Designing a minibinder against a Dermacoccus nucleotide hydrolase

The target is oxidized purine nucleoside triphosphate hydrolase from Dermacoccus, or possibly one domain of it. The site is a patch of strands and loops beside a short helix, and a 93-residue minibinder meets it mainly through its own second helix.

Target sequence: MSEPIETCLVVVTRTLEGRTHLLLGEKLRGFGQGRMVVPGGKVDPGEAPRRAAARELFEETSLRVNDADLDARGVVTFAFPDGGGVDMRVHVFVTDAAAGEPKDSDELLVTWVPVDALPTSRMWPDNVHWLPAALAGGFDEATFTYAADGATLASHTGI

Starting binder sequence: SSEEFMREVEELAERIREALLAIAETEYDRMMADLLYKRSLVAGRRLLRGEEGSEEDAERVVADILEQAGEDESVRELARRLAGVARRIIASR

Predicted complex (target, then binder):
Amino acid sequence: MSEPIETCLVVVTRTLEGRTHLLLGEKLRGFGQGRMVVPGGKVDPGEAPRRAAARELFEETSLRVNDADLDARGVVTFAFPDGGGVDMRVHVFVTDAAAGEPKDSDELLVTWVPVDALPTSRMWPDNVHWLPAALAGGFDEATFTYAADGATLASHTGI
Amino acid sequence: SSEEFMREVEELAERIREALLAIAETEYDRMMADLLYKRSLVAGRRLLRGEEGSEEDAERVVADILEQAGEDESVRELARRLAGVARRIIASR
């Protein structure tokens, strides 16, 4: 079994119209096309996960955040033992201090979504398990195992 | 021309957004109205460029608009017109 790819995700929050929102993006192409996802990406060789999180957030959304304003809130492993995906170790960060306005691209359409009205039917099924914990102060580690189709959550541990 | 097609796509997409907002009942409905507007513009540009997968993408956008429209005939008619523009773009290539 190959080593998981090191990645990061950044849960960006803002208070808009008196309600807490988080930033999601719809993938327009590739694996997960049509899903609403939290911004993120791969950690480069030799790069600290916190540095990667700030870099990826800017690259994907044009939002800027200081590394020091990213709160580490847990690590999630995604496992695909029957294929359908690539194993990933995901460093989860939360911030309310990102500056600027997010921008769309041909690859990703971004939108602010109220935390109490998340479009869970369009999100990866693992999100409902770890997002609340990340927002409530964090967790240590969790593992989510996907079925052969690469889309159905078969089991999870650690949350 | 490509510019003329994109103006037509943008005009229809905006009318669809407004019509979907007019029947929206939930936060999800309002989010979808704005999202489908953006997807329509992206799909139109990809279709004009002849990108691989662009025809399927355009079909998916129209299908999603129809699903969000439910039985609302105003939105459904606009979706049919948008599909018509897509077909004309394909025929023009």
């Amino acid at each position: 079994m190959s080593e998981p790819i090191e990645t990061c995700l950044v849960v960006v929050t803002r208070t808009l119209e008196g309600r807490t929102h988080l930033l999601l993006g719809e993938k327009l192409r590739g694996f997960g096309q049509g899903r609403m996802v939290v911004p993120g990406g791969k950690v480069d060789p030799g790069e600290a996960p916190r540095r990667a999180a700030a870099r990826e957030l800017f690259e994907e959304t044009s939002l800027r955040v200081n590394d020091a304003d990213l709160d580490a809130r847990g690590v999630v492993t995604f496992a695909f033992p029957d294929g359908g995906g690539v194993d990933m170790r995901v460093h989860v960060f939360v911030t309310d201090a990102a500056a600027g306005e997010p921008k769309d691209s041909d690859e990703l359409l971004v939108t602010w979504v109220p935390v109490d009205a998340l479009p869970t039917s369009r999100m990866w099924p693992d999100n409902v398990h770890w997002l609340p914990a990340a927002l409530a102060g964090g967790f240590d580690e969790a593992t989510f195992t996907y079925a052969a189709d690469g889309a159905t959550l078969a089991s999870h541990t650690g949350i | 021309s490509s510019e003329e097609f994109m103006r037509e796509v943008e005009e229809l997409a905006e009318r669809i957004r407004e019509a979907l907002l007019a029947i929206a009942e939930t936060e999800y409905d309002r989010m979808m109205a704005d999202l489908l507007y953006k997807r329509s513009l992206v799909a139109g540009r990809r279709l004009l460029r002849g990108e691989e997968g662009s025809e399927e993408d355009a079909e998916r956008v129209v299908a999603d608009i129809l699903e969000q429209a439910g039985e609302d005939e105003s939105v459904r008619e606009l979706a049919r017109r948008l599909a018509g523009v897509a077909r004309r773009i394909i025929a023009s290539r």

In the starting design, the binder's Tyr28, Met31 and Met32 rest against the target's Pro119 and Arg122, while Leu35, Lys38 and Arg39 gather around the target's Leu109. Salt bridges join the binder's Glu27, Lys38, Arg39 and Glu51 to the target's Arg19, Asp104, Glu26 and Arg29, respectively.

All the structures and effects described here come from computer prediction, with nothing measured in a laboratory. Each trial makes one change to the best design so far, called the reference, and is compared with it.

The first trial puts histidine in place of Arg45, on the binder's second helix, and predicted affinity stays about the same. Neither side chain keeps a steady hold on the target. Nearby, the binder's Val42 picks up the target's Leu109, and its Arg46 stops resting on the target's Arg29. The starting design remains the reference.

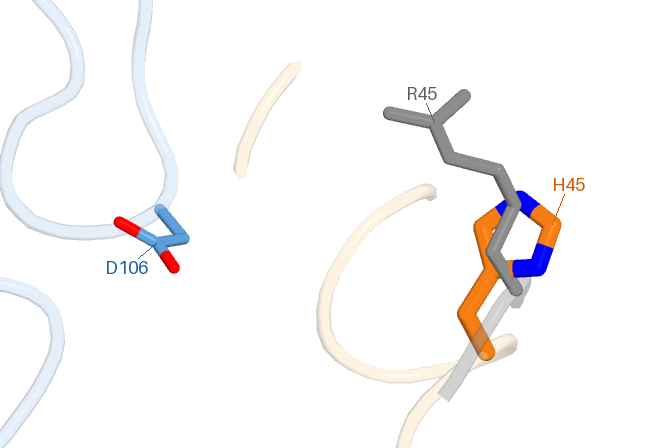
Histidine in place of binder Arg45 near target Asp106, with the old side chain in gray, the new one in orange and target residues in blue. These views use one predicted model apiece and draw its polar contacts as dashes; a bond that most other predictions lack is treated as absent in the text.

With arginine in place of Tyr37, on the same helix, predicted affinity increases. The contacts do not explain why: neither residue engages the target steadily, and the only shift is that the binder's Arg46 no longer leans on the target's Arg29. Arginine may suit the binder's own helix or surface better. Arg37 is carried forward.

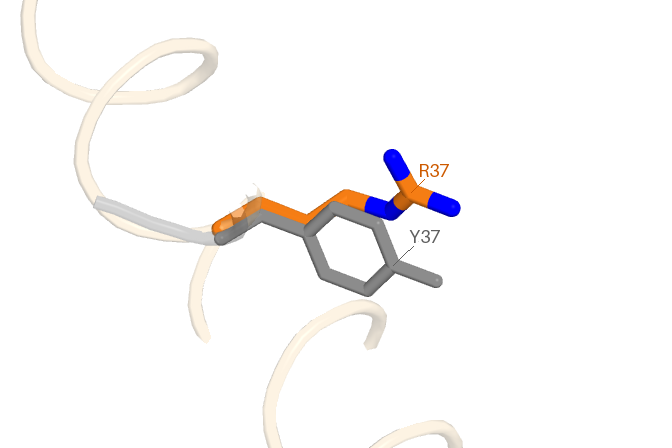
Arginine in place of binder Tyr37, with no target residue close enough to be drawn.

Arginine in place of Leu35 makes the binder far less likely to bind, by the model. Leucine sits in the middle of the interface against the target's Glu26 and Leu109, whereas the variant cannot be placed with confidence. A long, charged side chain probably fits poorly in this sheltered spot, even with a glutamate nearby. Leu35 stays.

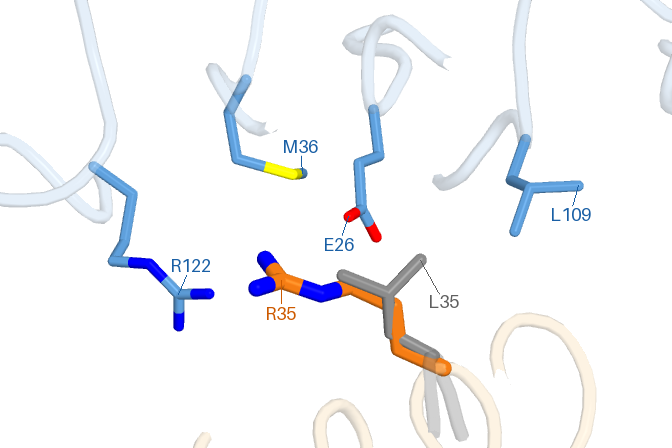
Arginine in place of binder Leu35, shown with target Glu26, Met36, Leu109 and Arg122.

Next comes aspartate in place of Glu27, near the start of the second helix, and predicted affinity increases. The shorter acid keeps the salt bridge to the target's Arg19 and the contact with Ala117, and it also meets Pro114. It comes close to the like charge of the target's Asp116, but a snugger fit may outweigh that cost. Asp27 joins Arg37 in the reference.

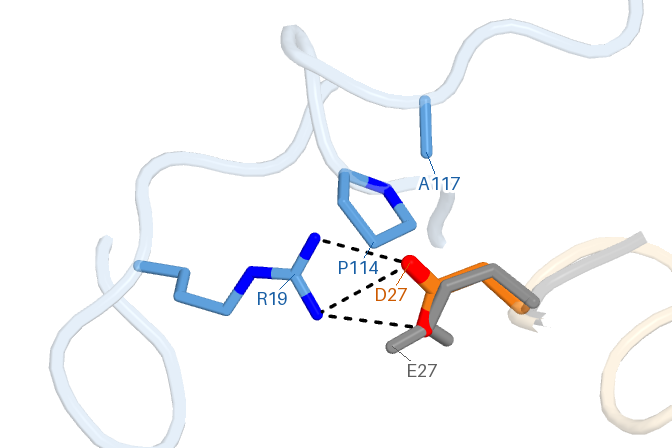
Aspartate in place of binder Glu27, shown with target Arg19, Pro114 and Ala117.

The same shortening in a binder loop, aspartate in place of Glu51, leaves predicted affinity essentially unchanged. Glutamate forms a salt bridge with the target's Arg29, while aspartate makes no lasting contact. The binder's Arg46 also ceases to sit near that arginine. Either the lost attraction and lost repulsion cancel, or this exposed edge contributes little. The reference keeps Glu51.

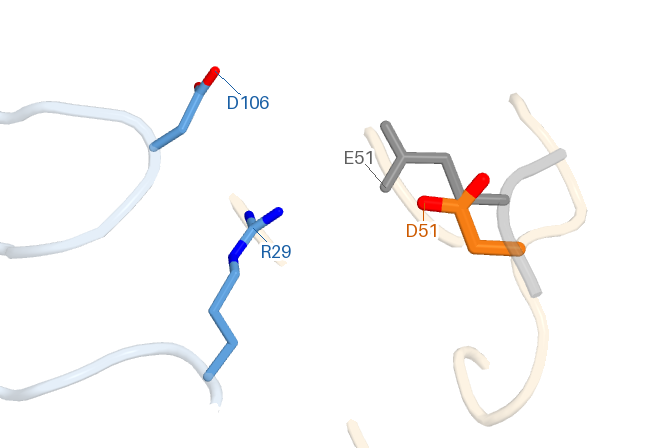
Aspartate in place of binder Glu51, shown with target Arg29 and Asp106.

Valine in place of Arg46, on the second helix, has no clear effect on predicted affinity. The arginine holds a positive charge near the target's Arg29, and the small, neutral valine only grazes that residue. Removing a like-charge pair sounds helpful, but water may already screen this one. The change is not kept.

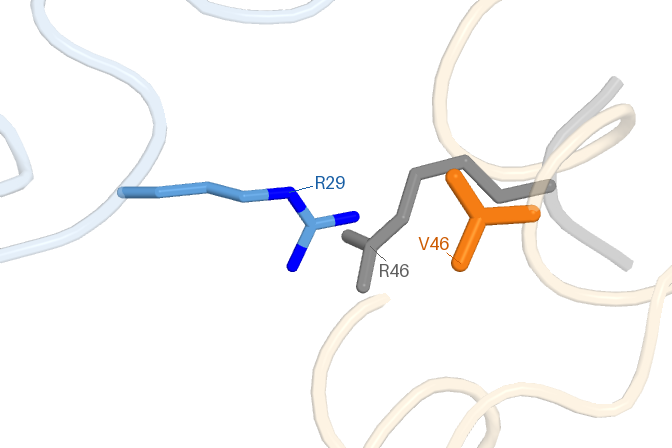
Valine in place of binder Arg46, shown with target Arg29.

With proline in place of Leu35, predicted affinity decreases sharply. In the current reference, leucine nestles against the target's Met36, Leu109 and Thr111, and without it no reliable binding arrangement emerges. Proline lacks leucine's reach and, having no backbone amide hydrogen, tends to disrupt a helix. Together with the arginine result, this suggests a need for a nonpolar side chain on an intact helix. Leu35 is retained.

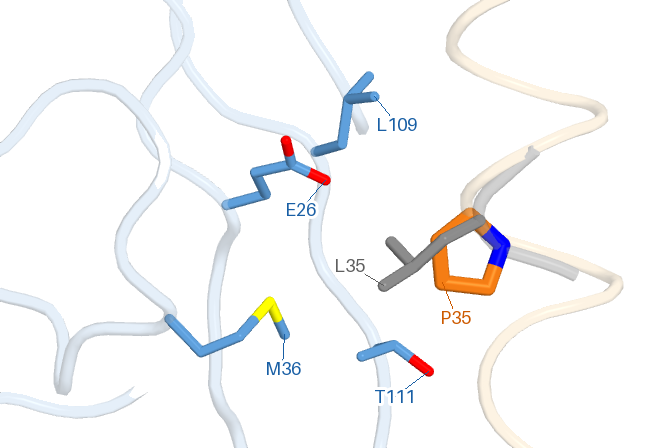
Proline in place of binder Leu35, with the variant laid onto the earlier design's pose beside target Glu26, Met36, Leu109 and Thr111.

Lysine in place of Arg39, one turn along, leaves the binder about as likely to bind, by the model. Both residues lie against the target's Glu26 and form a salt bridge with it, and both are near the positive Arg122. Lysine gives up arginine's contact with the target's Leu109, which suggests that the charge pairing matters more here. The reference keeps Arg39.

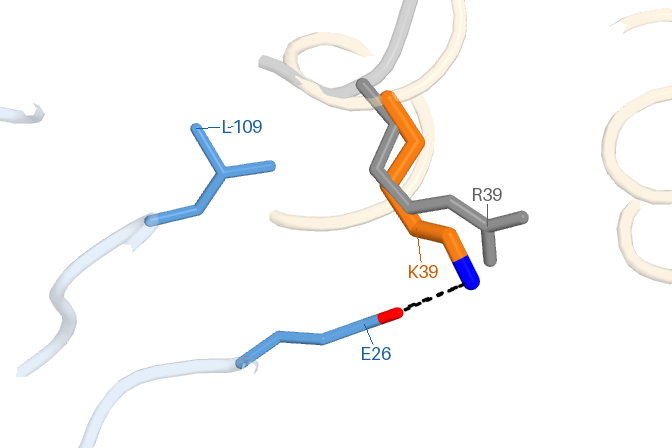
Lysine in place of binder Arg39, shown with target Glu26 and Leu109.

Predicted affinity also holds steady with leucine in place of Val42, another turn along the helix. Valine touches the target's Leu28 and Leu109. Leucine touches only Leu28, and the binder's Lys38 loses its own contact with Leu109. This position seems to accept either nonpolar residue, with no reward for extra size, so Val42 stays.

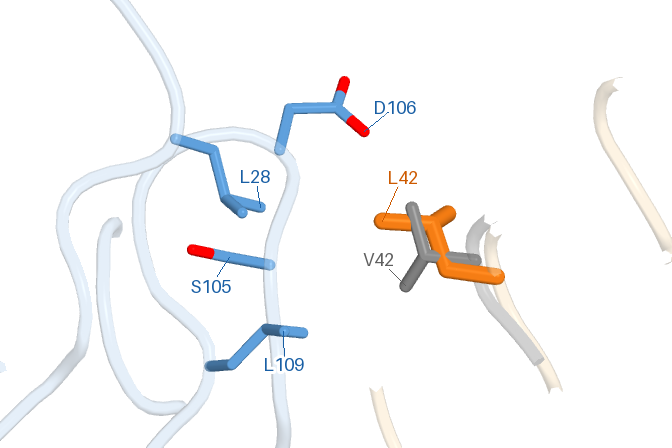
Leucine in place of binder Val42, shown with target Leu28, Ser105, Asp106 and Leu109.

Arginine in place of Lys38, midway along the helix, produces little change in predicted affinity. Lysine forms a salt bridge with the target's Asp104, donates a hydrogen bond to the backbone of Val110, and lays its chain against Asp104 and Leu109. Arginine preserves both polar interactions but loses the close packing. It appears to be an adequate substitute in this design, though the reference keeps lysine.

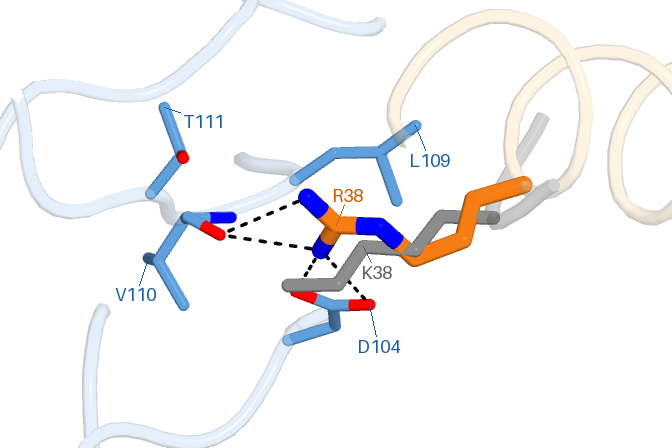
Arginine in place of binder Lys38, shown with target Asp104, Leu109, Val110 and Thr111.

With isoleucine in place of Asp34, the binder is more likely to bind, by the model. Aspartate, on the second helix, has no steady partner on the target, and isoleucine merely brushes Thr111. So light a contact hardly explains the gain. Removing a charge beside the nonpolar center of the interface may help, as may replacing a residue that is poorly suited to the middle of a helix. Ile34 enters the reference alongside Asp27 and Arg37.

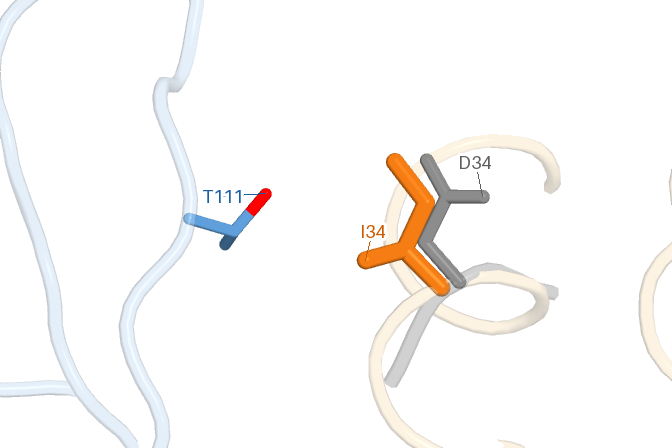
Isoleucine in place of binder Asp34, shown with target Thr111.

Tyrosine in place of Met31 brings a large decrease in predicted affinity. Methionine reaches from the second helix to the target's Pro119, while the tyrosine variant has no dependable position on the target. A plausible reading is that this space accommodates a slim, flexible side chain but not a rigid ring tipped with a hydroxyl. Met31 stays.

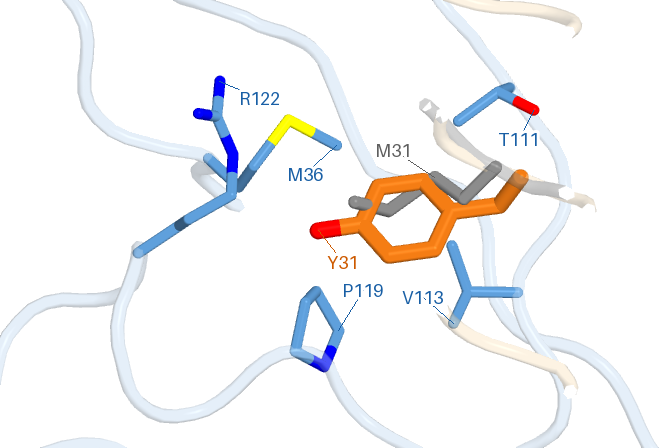
Tyrosine in place of binder Met31, shown with target Met36, Thr111, Val113, Pro119 and Arg122.

Arginine in place of Lys38 is tried again, now with Ile34 present, and predicted affinity decreases steeply. As before, arginine keeps the bonds to the target's Asp104 and Val110 backbone and loses the packing against Asp104 and Leu109, so these contacts cannot account for the different outcome. Position 34 is one helical turn away, and perhaps aspartate there steadied the arginine in a way isoleucine cannot. A change tolerated in one design need not be tolerated in the next. Lys38 remains.

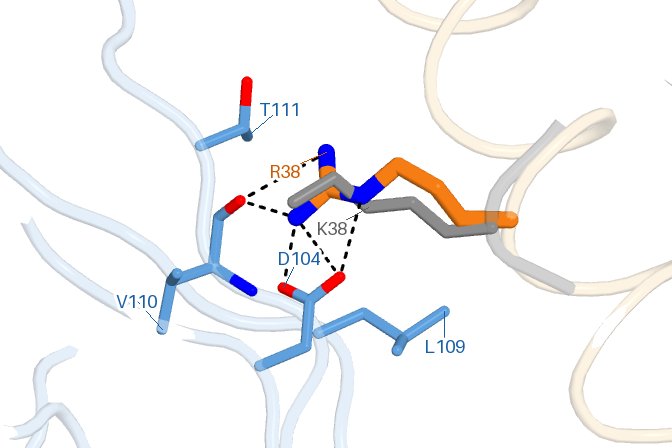
Arginine in place of Lys38 in the binder carrying Ile34, shown with target Asp104, Leu109, Val110 and Thr111.

Phenylalanine in place of Ile34 makes the design less likely to bind, by the model. The light touch on the target's Thr111 disappears, and the ring finds no steady partner, although the binder's Leu35 gains a contact with the target's Glu26. Being nonpolar is evidently not enough here, and isoleucine's compact shape may matter. The reference keeps Ile34.

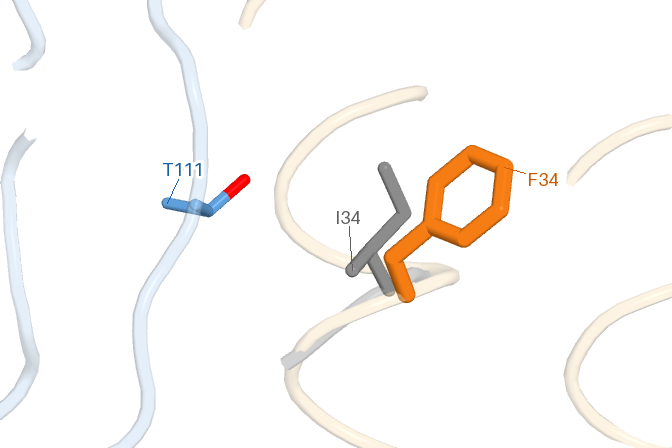
Phenylalanine in place of binder Ile34, shown with target Thr111.

When phenylalanine is put in place of Lys38, predicted affinity decreases greatly, and the binder can no longer be positioned convincingly. An aromatic ring can supply neither lysine's salt bridge to the target's Asp104 nor its hydrogen bond to the Val110 backbone. With the arginine trials, this suggests that both charge and shape count here. The change is dropped.

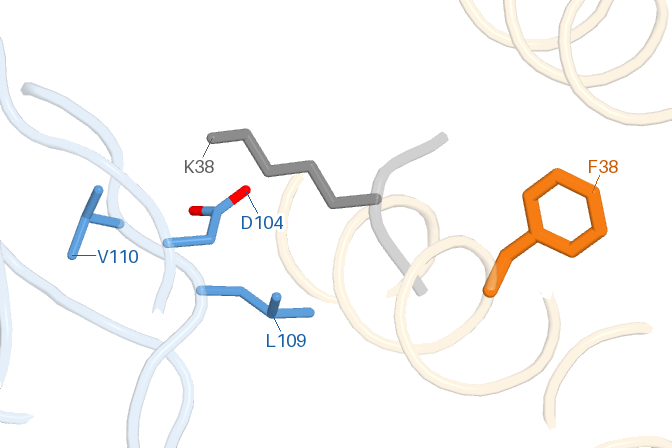
Phenylalanine in place of binder Lys38, with the variant laid onto the earlier design's pose beside target Asp104, Leu109 and Val110.

The best design overall carries aspartate in place of Glu27, isoleucine in place of Asp34 and arginine in place of Tyr37. Its predicted affinity is far higher than that of the starting design, and its interface is modelled with confidence.

Final binder sequence: SSEEFMREVEELAERIREALLAIAETDYDRMMAILLRKRSLVAGRRLLRGEEGSEEDAERVVADILEQAGEDESVRELARRLAGVARRIIASR

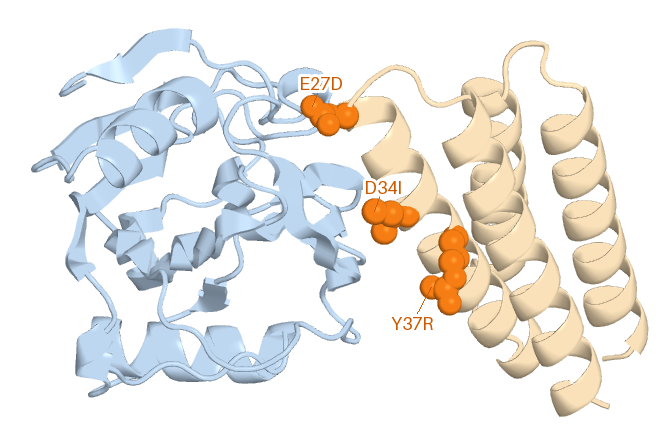
The whole final complex, with the target in pale blue, the binder in pale orange and the side chains that differ from the start as orange spheres.

For this target, the predictions favor an unbroken helix with a nonpolar center and well-placed charges around it. The binder's Leu35 lies on the target's Met36, Leu109 and Thr111, and its Met31 lies on Pro119. Lys38 supplies a slender, positive side chain for the target's Asp104 and Val110 backbone. The binder's Tyr28 and Met32 add contacts around the target's Pro119 and Arg122, though neither is tested.

Around that center, the predictions favor a short acid at binder position 27, facing the target's Arg19, along with isoleucine at 34 and, for unclear reasons, arginine at 37. Either arginine or lysine serves at 39, opposite the target's Glu26, and either valine or leucine at 42. The changes tried at 45, 46 and 51 make little difference. What the predictions advise against is arginine or proline at 35, the aromatic rings tried at 31, 34 and 38, and arginine at 38 once isoleucine occupies 34.